# Binding the BRCT domain of Thermus thermophilus DNA ligase with an antibody Fv

Target, the DNA ligase BRCT domain: KGGEALKGLTFVITGELSRPREEVKALLRRLGAKVTDSVSRKTSYLVVGENPGSKLEKARALGVPTLTEEELYRLLEARTGKKAEELV

Starting Fv: VH: QVQLQQSGPRLVRPSQTLSLTCAISGDSISKTGIFWSWIRQSPSRGLEWLGRTFYYEGFGNDYAVSVKSRITVNPDTSRNQFTLQLNSVTPEDTALYYCARIDAESYGNGGVFDYWGQGTLVTVSS VL: QSALTQPASVSGSPGQSITISCTGTSSDIGIFYSLSWYQQHPDKAPKVLLYEVSKRASGVSSRFSGSKSGNTASLTISGLQAEDQADYHCSSVLSGPYYVFGGGTKLTVL

Predicted structure:
Amino acid sequence: KGGEALKGLTFVITGELSRPREEVKALLRRLGAKVTDSVSRKTSYLVVGENPGSKLEKARALGVPTLTEEELYRLLEARTGKKAEELV
Amino acid sequence: QVQLQQSGPRLVRPSQTLSLTCAISGDSISKTGIFWSWIRQSPSRGLEWLGRTFYYEGFGNDYAVSVKSRITVNPDTSRNQFTLQLNSVTPEDTALYYCARIDAESYGNGGVFDYWGQGTLVTVSS
Amino acid sequence: QSALTQPASVSGSPGQSITISCTGTSSDIGIFYSLSWYQQHPDKAPKVLLYEVSKRASGVSSRFSGSKSGNTASLTISGLQAEDQADYHCSSVLSGPYYVFGGGTKLTVL
């Protein structure tokens, strides 16, 4: 099973991504991550698209690291050993 | 204007608790987006973040995995200071200890250590 | 040992440019997006130079610049001066609230 590359990680997405948000969520879940709707102390990364809302402010207040969409794909490449084109 | 003043003993015997205090002036320990940290530095390990305390709807703490079984960082709002307690020390805990502020509000993305205390060299030896 | 690897030392002559590298392991790729650089003179606390790879902290000379490529971030010091002789540390935050530092690089100005 190749679906454990992100096991133990929890993501939240905010703002508009270049790909449909639901496709990105499905990819993350397929790789073993949790994807939730709100930022908490258990959140590993907040993925930040265009025009982010209040989730970014909460991430800063809780010290949750942020990633752009491009940075997310580089994280996925590092964790899976596959190029981003192969994952989408 | 932000200043961090450290105090505490410089010699601790093995198996005892290392205890240091960091007093804050020019800022508030309860400020959201600001984290209050302890870092140590030794020739063998370089700089090593140990843990932090912070305020967001109450005080929280985060600790480095390497020390989390032995460390406590406590805020004291009445004195505007925070403490480090490291239990069961060994000679490997000998290091220069710093308190430092992490500003994630101004610098974003986890913040940076923008103000540091003066440092306290703590020796663990019998 | 560190999740961030730096050369132990680099050297340069006054007026030259030098570059200090900071390489992360593949499992800690998030390091590259929050990476900061600190300068530490002897017997002093570190001072932040750069944050988020390439942004200069307030009051920091434009002679200090940062970049990244792949798993490696770089600090470049142009127009090297004697007072640049110091230790330089990269730092980042891993998933969750864990801060890591590179092993440090001693810069000698010859």

The site on the target includes a helix bearing Glu57, Lys58, Arg60, Ala61 and Leu62, a loop from Gly63 to Leu67, and a second helical stretch from Glu71 to Arg79. Leu9, Arg41, Ser44 and Tyr45 complete the surface. Binder residues are always marked VH or VL, so unmarked residues belong to the target. Numbering is sequential along each chain.

Every structure and binding outcome here comes from prediction, and none is measured. Each round tests one or more replacements on the template, the best design up to that point.

## The helices and their flanking loops

Round 1. Should VH Phe35Met, VL Ile29Val and VL Gly30Leu go forward into affinity maturation?

Result: Optional; predicted binding seems unaffected, and the template stays.

VH Phe35 rests on target Leu62 and Gly63, whereas methionine only grazes Arg60, Ala61 and Gly63. The shorter VL Val29 loses target Leu75, and VL Leu30 finds no lasting partner. Elsewhere, VH Phe54 leaves Arg41 and VH Tyr56 leaves Leu62, while VH Ala104 meets Arg60 and VL Ile31 meets Glu71 and Arg74. These gains and losses may cancel.

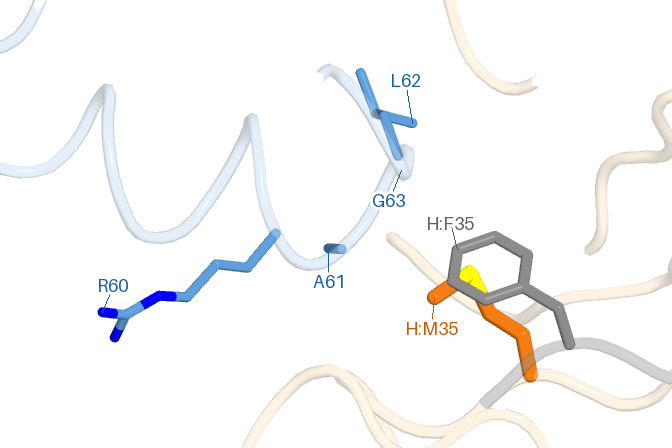
VH Phe35Met beside target Arg60, Ala61, Leu62 and Gly63, with the old side chain gray, the new one orange and target residues blue. Throughout, dashed lines are the polar contacts of just the one model drawn; a bond that most other predictions lack is treated as absent in the text.

Round 2. Does the VL Ser95Ile variant represent an improvement in binding?

Result: No; modelled binding is neither better nor worse, and serine stays.

This CDR-L3 serine lies against target Ser44 and Tyr45. Isoleucine touches Leu9 instead, and VL Ile31 picks up Leu75. The added hydrophobic bulk appears to trade one set of contacts for another of similar value.

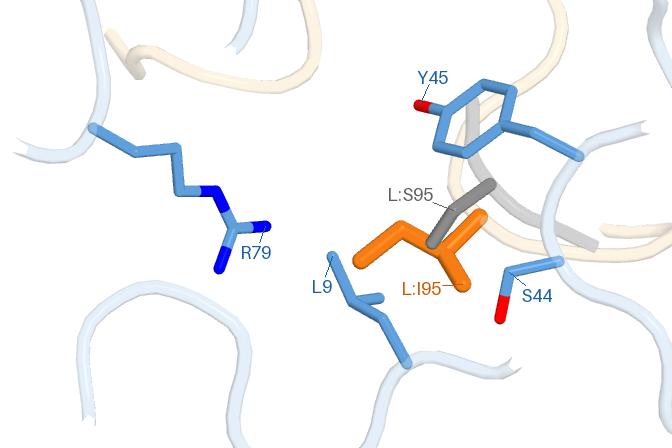
VL Ser95Ile with target Leu9, Ser44, Tyr45 and Arg79.

Round 3. Is VH Tyr56Ile likely to make the binder stickier toward the target?

Result: No, it is predicted to be less sticky, so the template is unchanged.

The CDR-H2 tyrosine covers target Lys58, Ala61 and Leu62. With isoleucine, the complex cannot be placed reliably, leaving no new contacts to interpret. A short, beta-branched side chain may be unable to reach along this helix.

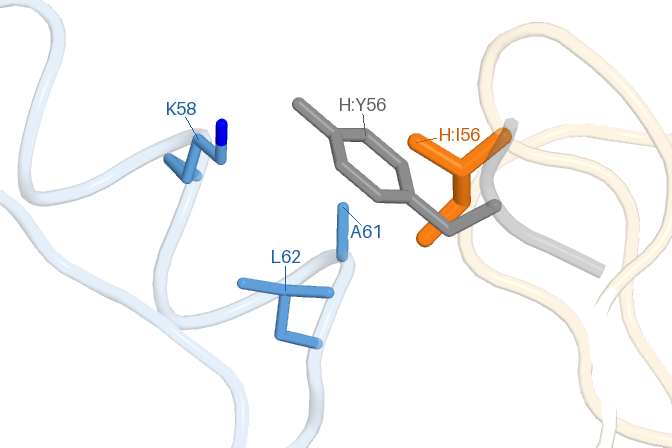
VH Tyr56Ile with target Lys58, Ala61 and Leu62.

Round 4. Will VL Tyr33Leu let the binder engage the target more strongly?

Result: No, less strongly according to the prediction, and the replacement is dropped.

This CDR-L1 tyrosine sits against target Leu67 and Glu71 and hydrogen bonds to the Glu71 backbone. The leucine variant has no trustworthy bound arrangement. Hydrophobic character alone seems insufficient here, perhaps because the surface favors a flat ring.

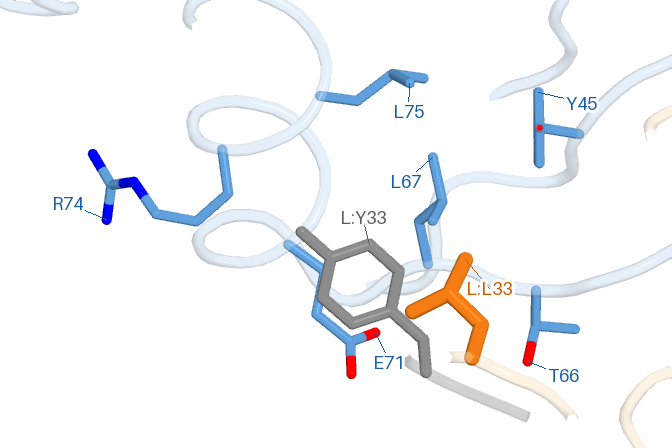
VL Tyr33Leu near target Tyr45, Leu67, Glu71 and Leu75.

Round 5. How would you characterise the joint impact of VH Gly33Tyr, VH Gly60Leu and VL Tyr33Phe on the bound state?

Result: The modelled bound state is stabilised, and all three enter the template.

Both glycines only skim the target. VH Tyr33 now lies on target Arg60 and Ala61 and hydrogen bonds to Glu57, while VH Leu60 leans on Arg41. VL Phe33 gives up the tyrosine's hydrogen bond, keeps Leu67 and Glu71, and adds Arg74. A backbone hydrogen bond also links VH Glu105 with Arg60. Filling the space beside the glycines plausibly helps, but this round cannot divide the credit.

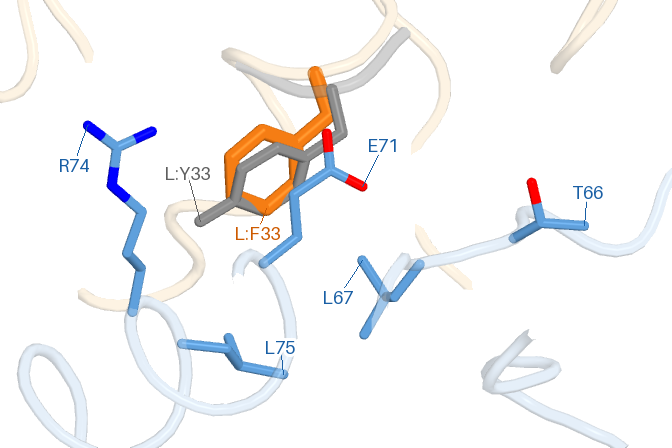
VL Tyr33Phe near target Leu67, Glu71, Arg74 and Leu75.

Round 6. Does VH Tyr56Glu affect how the binder binds the target?

Result: It seems to: predicted binding improves slightly, and glutamate is carried forward.

Tyrosine's packing against target Lys58 gives way to a salt bridge. Contact with Leu62 persists, although Ala61 is released and VL Phe33 loses Arg74. Unlike isoleucine, glutamate offers a charge complementary to the lysine, which may just outweigh the loss of the ring.

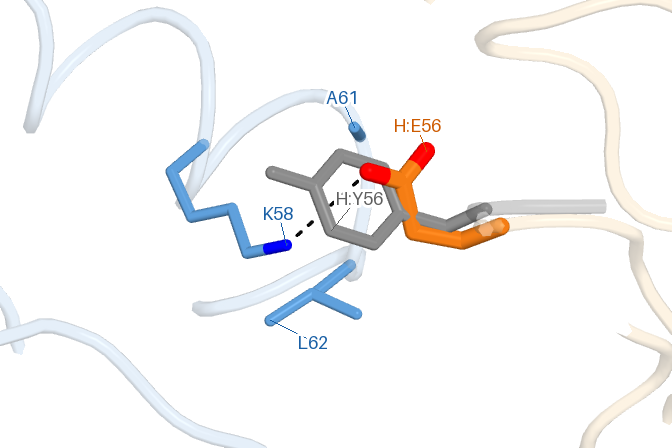
VH Tyr56Glu with target Lys58, Ala61 and Leu62.

## The rim and the turn around target Gly63

Round 7. Should VL Ile31Val be included in affinity maturation?

Result: Yes; it seems to boost computed binding slightly, and it joins the template.

Neither side chain keeps a steady hold on the target in this comparison. Over in the other chain, VH Glu56 gains contact with target Ala61, but the contacts do not explain the small benefit.

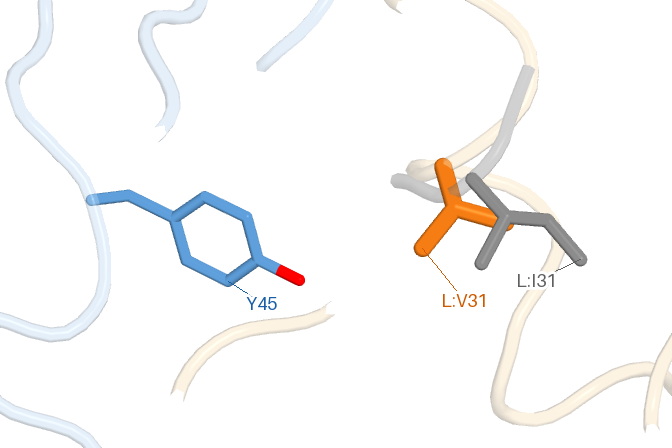
VL Ile31Val with target Tyr45.

Round 8. Is the VH Ala104Gln variant an improvement in binding?

Result: No; predicted binding is about the same, and alanine stays.

Alanine in CDR-H3 brushes target Arg60. With glutamine, this residue and VH Glu105 both form backbone hydrogen bonds with that arginine, and VL Phe32 reaches Arg74 and Ala78. However, VH Phe35 loses Ala61, VH Arg52 loses its hydrogen bond to the Leu62 backbone, and VL Phe33 loses Glu71. The interface appears to rearrange without net benefit.

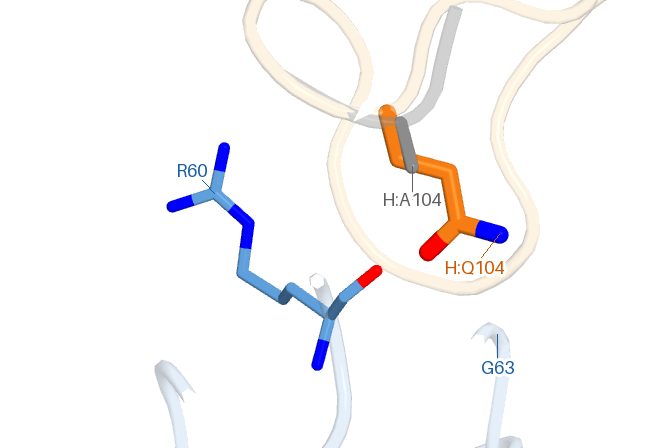
VH Ala104Gln with target Arg60 and Gly63.

Round 9. Is VH Phe54Val likely to make the binder stickier?

Result: No, its expected stickiness is unchanged, and the template keeps phenylalanine.

Both side chains touch target Leu62, suggesting that the ring is dispensable. VH Thr32 gains Ala61 as VH Glu56 loses it. VH Arg52 settles against Gly63 but also approaches Arg41, another positive charge.

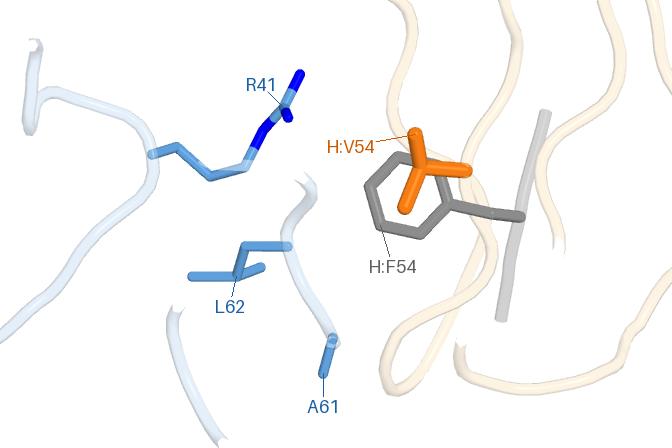
VH Phe54Val with target Arg41, Ala61 and Leu62.

## The surfaces around target Arg41, Tyr45 and Leu67

Round 10. Will VL Ser95Pro let the binder engage the target more strongly?

Result: Yes, more strongly in the prediction, and proline enters the template.

Proline rests on target Ser44 and Tyr45, just as serine does. Nearby VL Pro97 gains Gly63, while packing is lost between VH Glu56 and Ala61 and between VH Asn109 and Thr66. Because proline restricts the backbone, it may hold CDR-L3 in a suitable shape. That would also fit the lack of benefit from isoleucine's bulk.

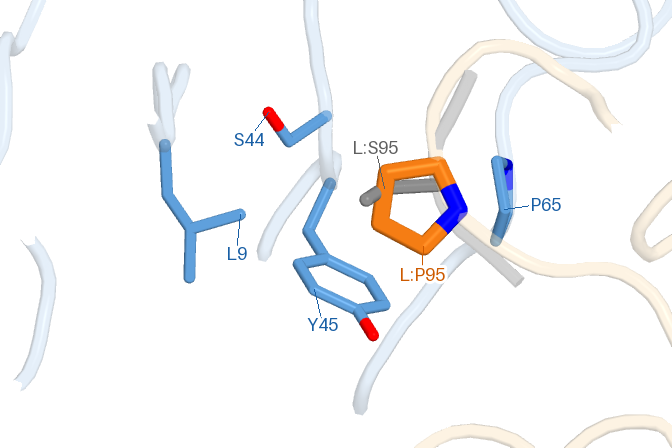
VL Ser95Pro with target Leu9, Ser44, Tyr45 and Pro65.

Round 11. What impact do VH Gly110His, VL Asp28Leu and VL Phe33Asn have on the bound state?

Result: The computed bound state is destabilised, and none is kept.

VH His110 meets target Pro65, where glycine only grazes Gly63 and Val64. VL position 28 has no stable contact either way. VL Asn33 retains just a faint touch on Glu71 in place of the ring's packing on Leu67 and Glu71.

The binder also shifts. The VH Asn109 hydrogen bond moves from the Thr66 backbone to Arg60, VL Ile29 leaves Ala78 and VL Pro97 leaves Gly63, though new contacts form with Ala61 and Arg74. Losing the ring is a plausible cause, consistent with round 4, but it is not isolated here.

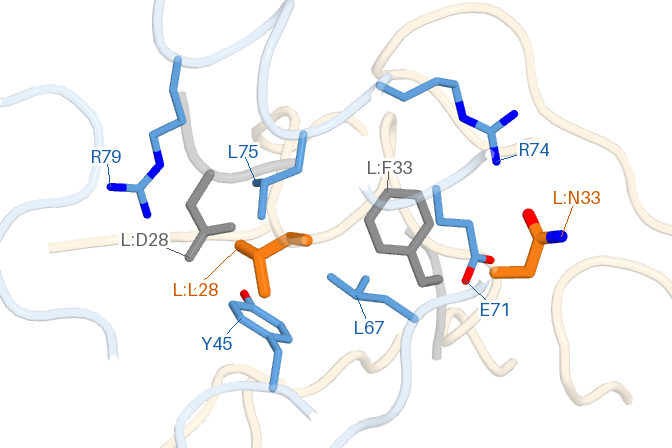
VL Phe33Asn and VL Asp28Leu near target Leu67, Glu71, Leu75 and Arg79.

Round 12. Do VH Leu60Gly, VL Phe33Tyr and VL Pro95Ser together affect binding?

Result: They seem to: predicted binding weakens greatly, and the template stands.

VH Gly60 scarcely reaches target Arg41, which leucine covers. That arginine also loses its backbone hydrogen bond with VH Asn61 and its salt bridge with VH Asp62. VL Tyr33 adds Tyr45 and Pro65 to the ring's contacts, and VL Ser95 keeps proline's partners. Other gains, including VH Phe54 against Arg41 and a salt bridge from VH Glu57 to Lys58, do not compensate. A looser grip on Arg41 and a more flexible CDR-L3 may both contribute, as may the tyrosine.

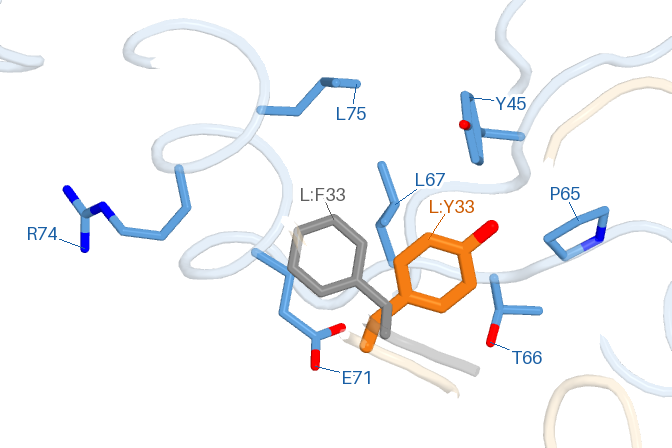
VL Phe33Tyr near target Tyr45, Pro65, Leu67 and Glu71.

Round 13. Should VH Leu60His go forward into affinity maturation?

Result: Optional; modelled binding seems unaffected, and leucine remains.

Histidine lies against target Arg41 as leucine does, suggesting that having a side chain there matters more than its exact chemistry. Elsewhere, VH Glu56 gains Ala61, VL Pro97 loses Gly63, and VL Lys68 nears the similarly charged Arg74.

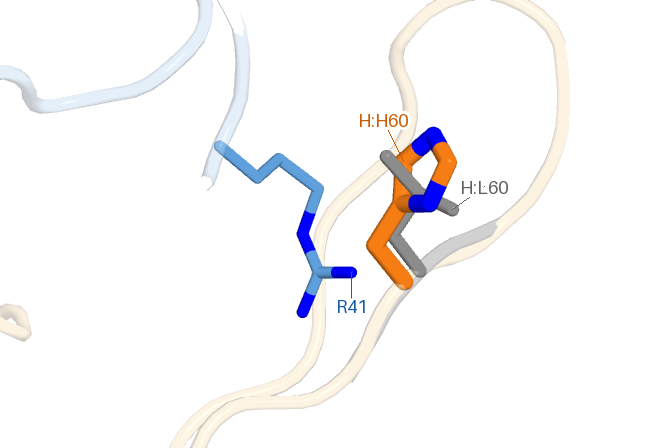
VH Leu60His with target Arg41.

## The helical faces at target Arg60 and Glu71

Round 14. Does combining VH Glu105Tyr, VL Ser27Val and VL Pro97Ser improve binding?

Result: No; computed binding is neither better nor worse, so the template stays.

VH Tyr105 loses glutamate's glancing contact with target Arg60. VL Val27 forms a backbone hydrogen bond with Arg79, which serine only brushes. VL Ser97 exchanges proline's packing on Gly63 for a hydrogen bond to the Leu62 backbone, while VH Phe35 loses Leu62. The new polar contacts may merely offset the lost packing.

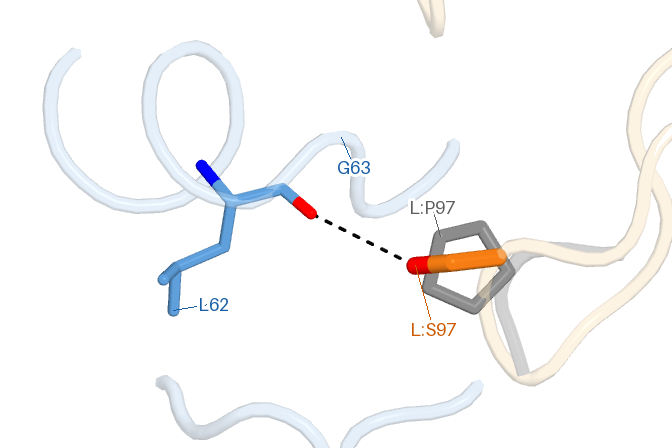
VL Pro97Ser with target Leu62 and Gly63.

Round 15. Is VH Tyr33Phe likely to make the binder stickier toward the target?

Result: No, the prediction is essentially unchanged, and tyrosine is retained.

Both rings cover target Arg60 and Ala61. Phenylalanine also touches Glu57, and VL Ser27 gains Arg79. The hydrogen bond seen in round 5 is already absent from this template, supporting the inference that the hydroxyl adds little.

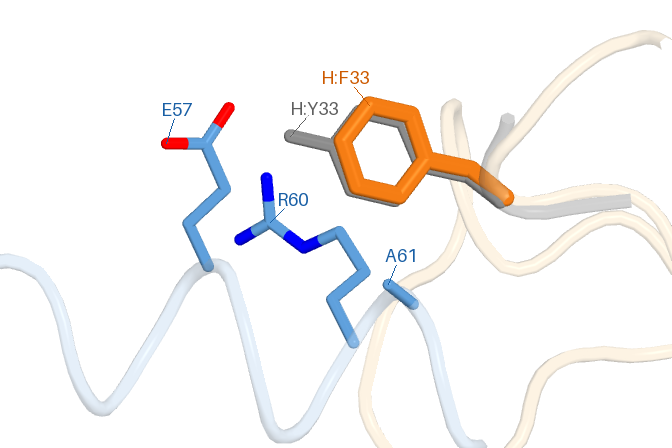
VH Tyr33Phe with target Glu57, Arg60 and Ala61.

Round 16. Will VL Phe33Tyr alone let the binder engage the target more strongly?

Result: No, predicted engagement is probably weaker, and phenylalanine stays.

Tyrosine keeps target Leu67 and Glu71, adds Tyr45 and Leu75, and hydrogen bonds to the backbones of Glu71 and Leu75. VL Ile29 trades Ala78 for Tyr45, VH Asn109 gains packing on Thr66, and VH Arg52 approaches the positive Arg41. The richer contacts do not explain the likely decline. Possibly, stripping water from the hydroxyl costs more than its bonds return.

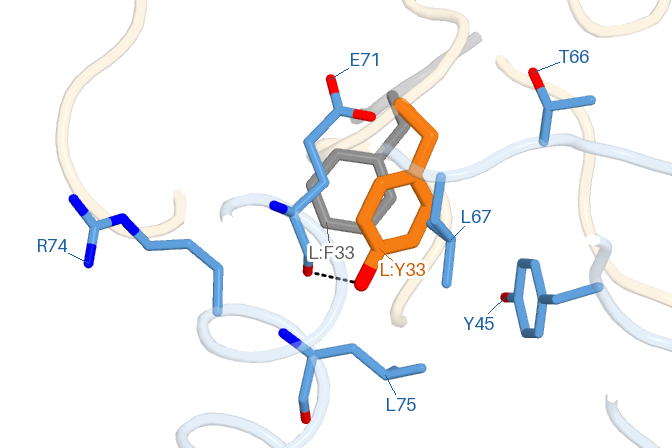
VL Phe33Tyr near target Tyr45, Leu67, Glu71 and Leu75.

## The interface as a whole

The best design is the template from round 10: VH: QVQLQQSGPRLVRPSQTLSLTCAISGDSISKTYIFWSWIRQSPSRGLEWLGRTFYEEGFLNDYAVSVKSRITVNPDTSRNQFTLQLNSVTPEDTALYYCARIDAESYGNGGVFDYWGQGTLVTVSS VL: QSALTQPASVSGSPGQSITISCTGTSSDIGVFFSLSWYQQHPDKAPKVLLYEVSKRASGVSSRFSGSKSGNTASLTISGLQAEDQADYHCSSVLPGPYYVFGGGTKLTVL

It carries VH Gly33Tyr, VH Tyr56Glu, VH Gly60Leu, VL Ile31Val, VL Tyr33Phe and VL Ser95Pro. Its predicted binding is far better than that of the starting Fv, with moderate confidence in the modelled interface.

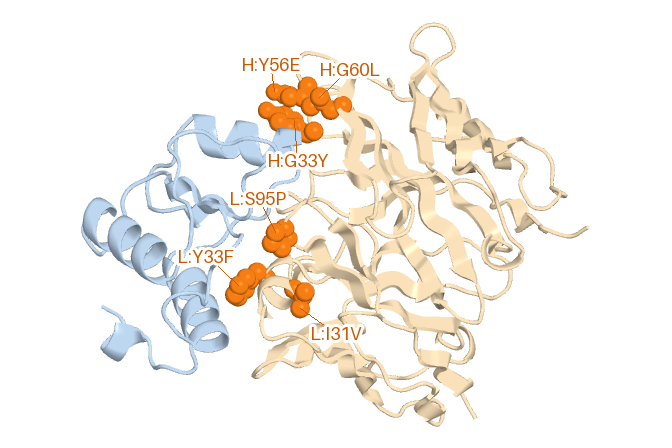
The whole final complex, with the target pale blue, the binder pale orange and side chains that differ from the start as orange spheres.

Along the target's Glu57 to Leu62 helix, the predictions favor glutamate at VH 56, paired with Lys58, by a slight margin over tyrosine. They accept either tyrosine or phenylalanine at VH 33 over Arg60 and Ala61, and either phenylalanine or valine at VH 54 against Leu62. VH Phe35 adds packing, while VH Arg52 and VH Asn109 hydrogen bond to the target backbone. At target Arg41, the favored designs place leucine or histidine at VH 60, beside the polar contacts of VH Asn61 and VH Asp62.

In the other chain, the predictions favor an aromatic ring at VL 33 against Leu67 and Glu71, probably phenylalanine over tyrosine, and proline at VL 95 against Ser44 and Tyr45. Valine has a small, unexplained edge at VL 31, and VL Ile29 and VL Pro97 supply further nonpolar contacts.

The predictions argue against isoleucine at VH 56, against removing the ring at VL 33, and most strongly against returning VH 60, VL 33 and VL 95 to their starting residues together. Extra hydrogen bonds alone are a poor guide to predicted binding on this surface.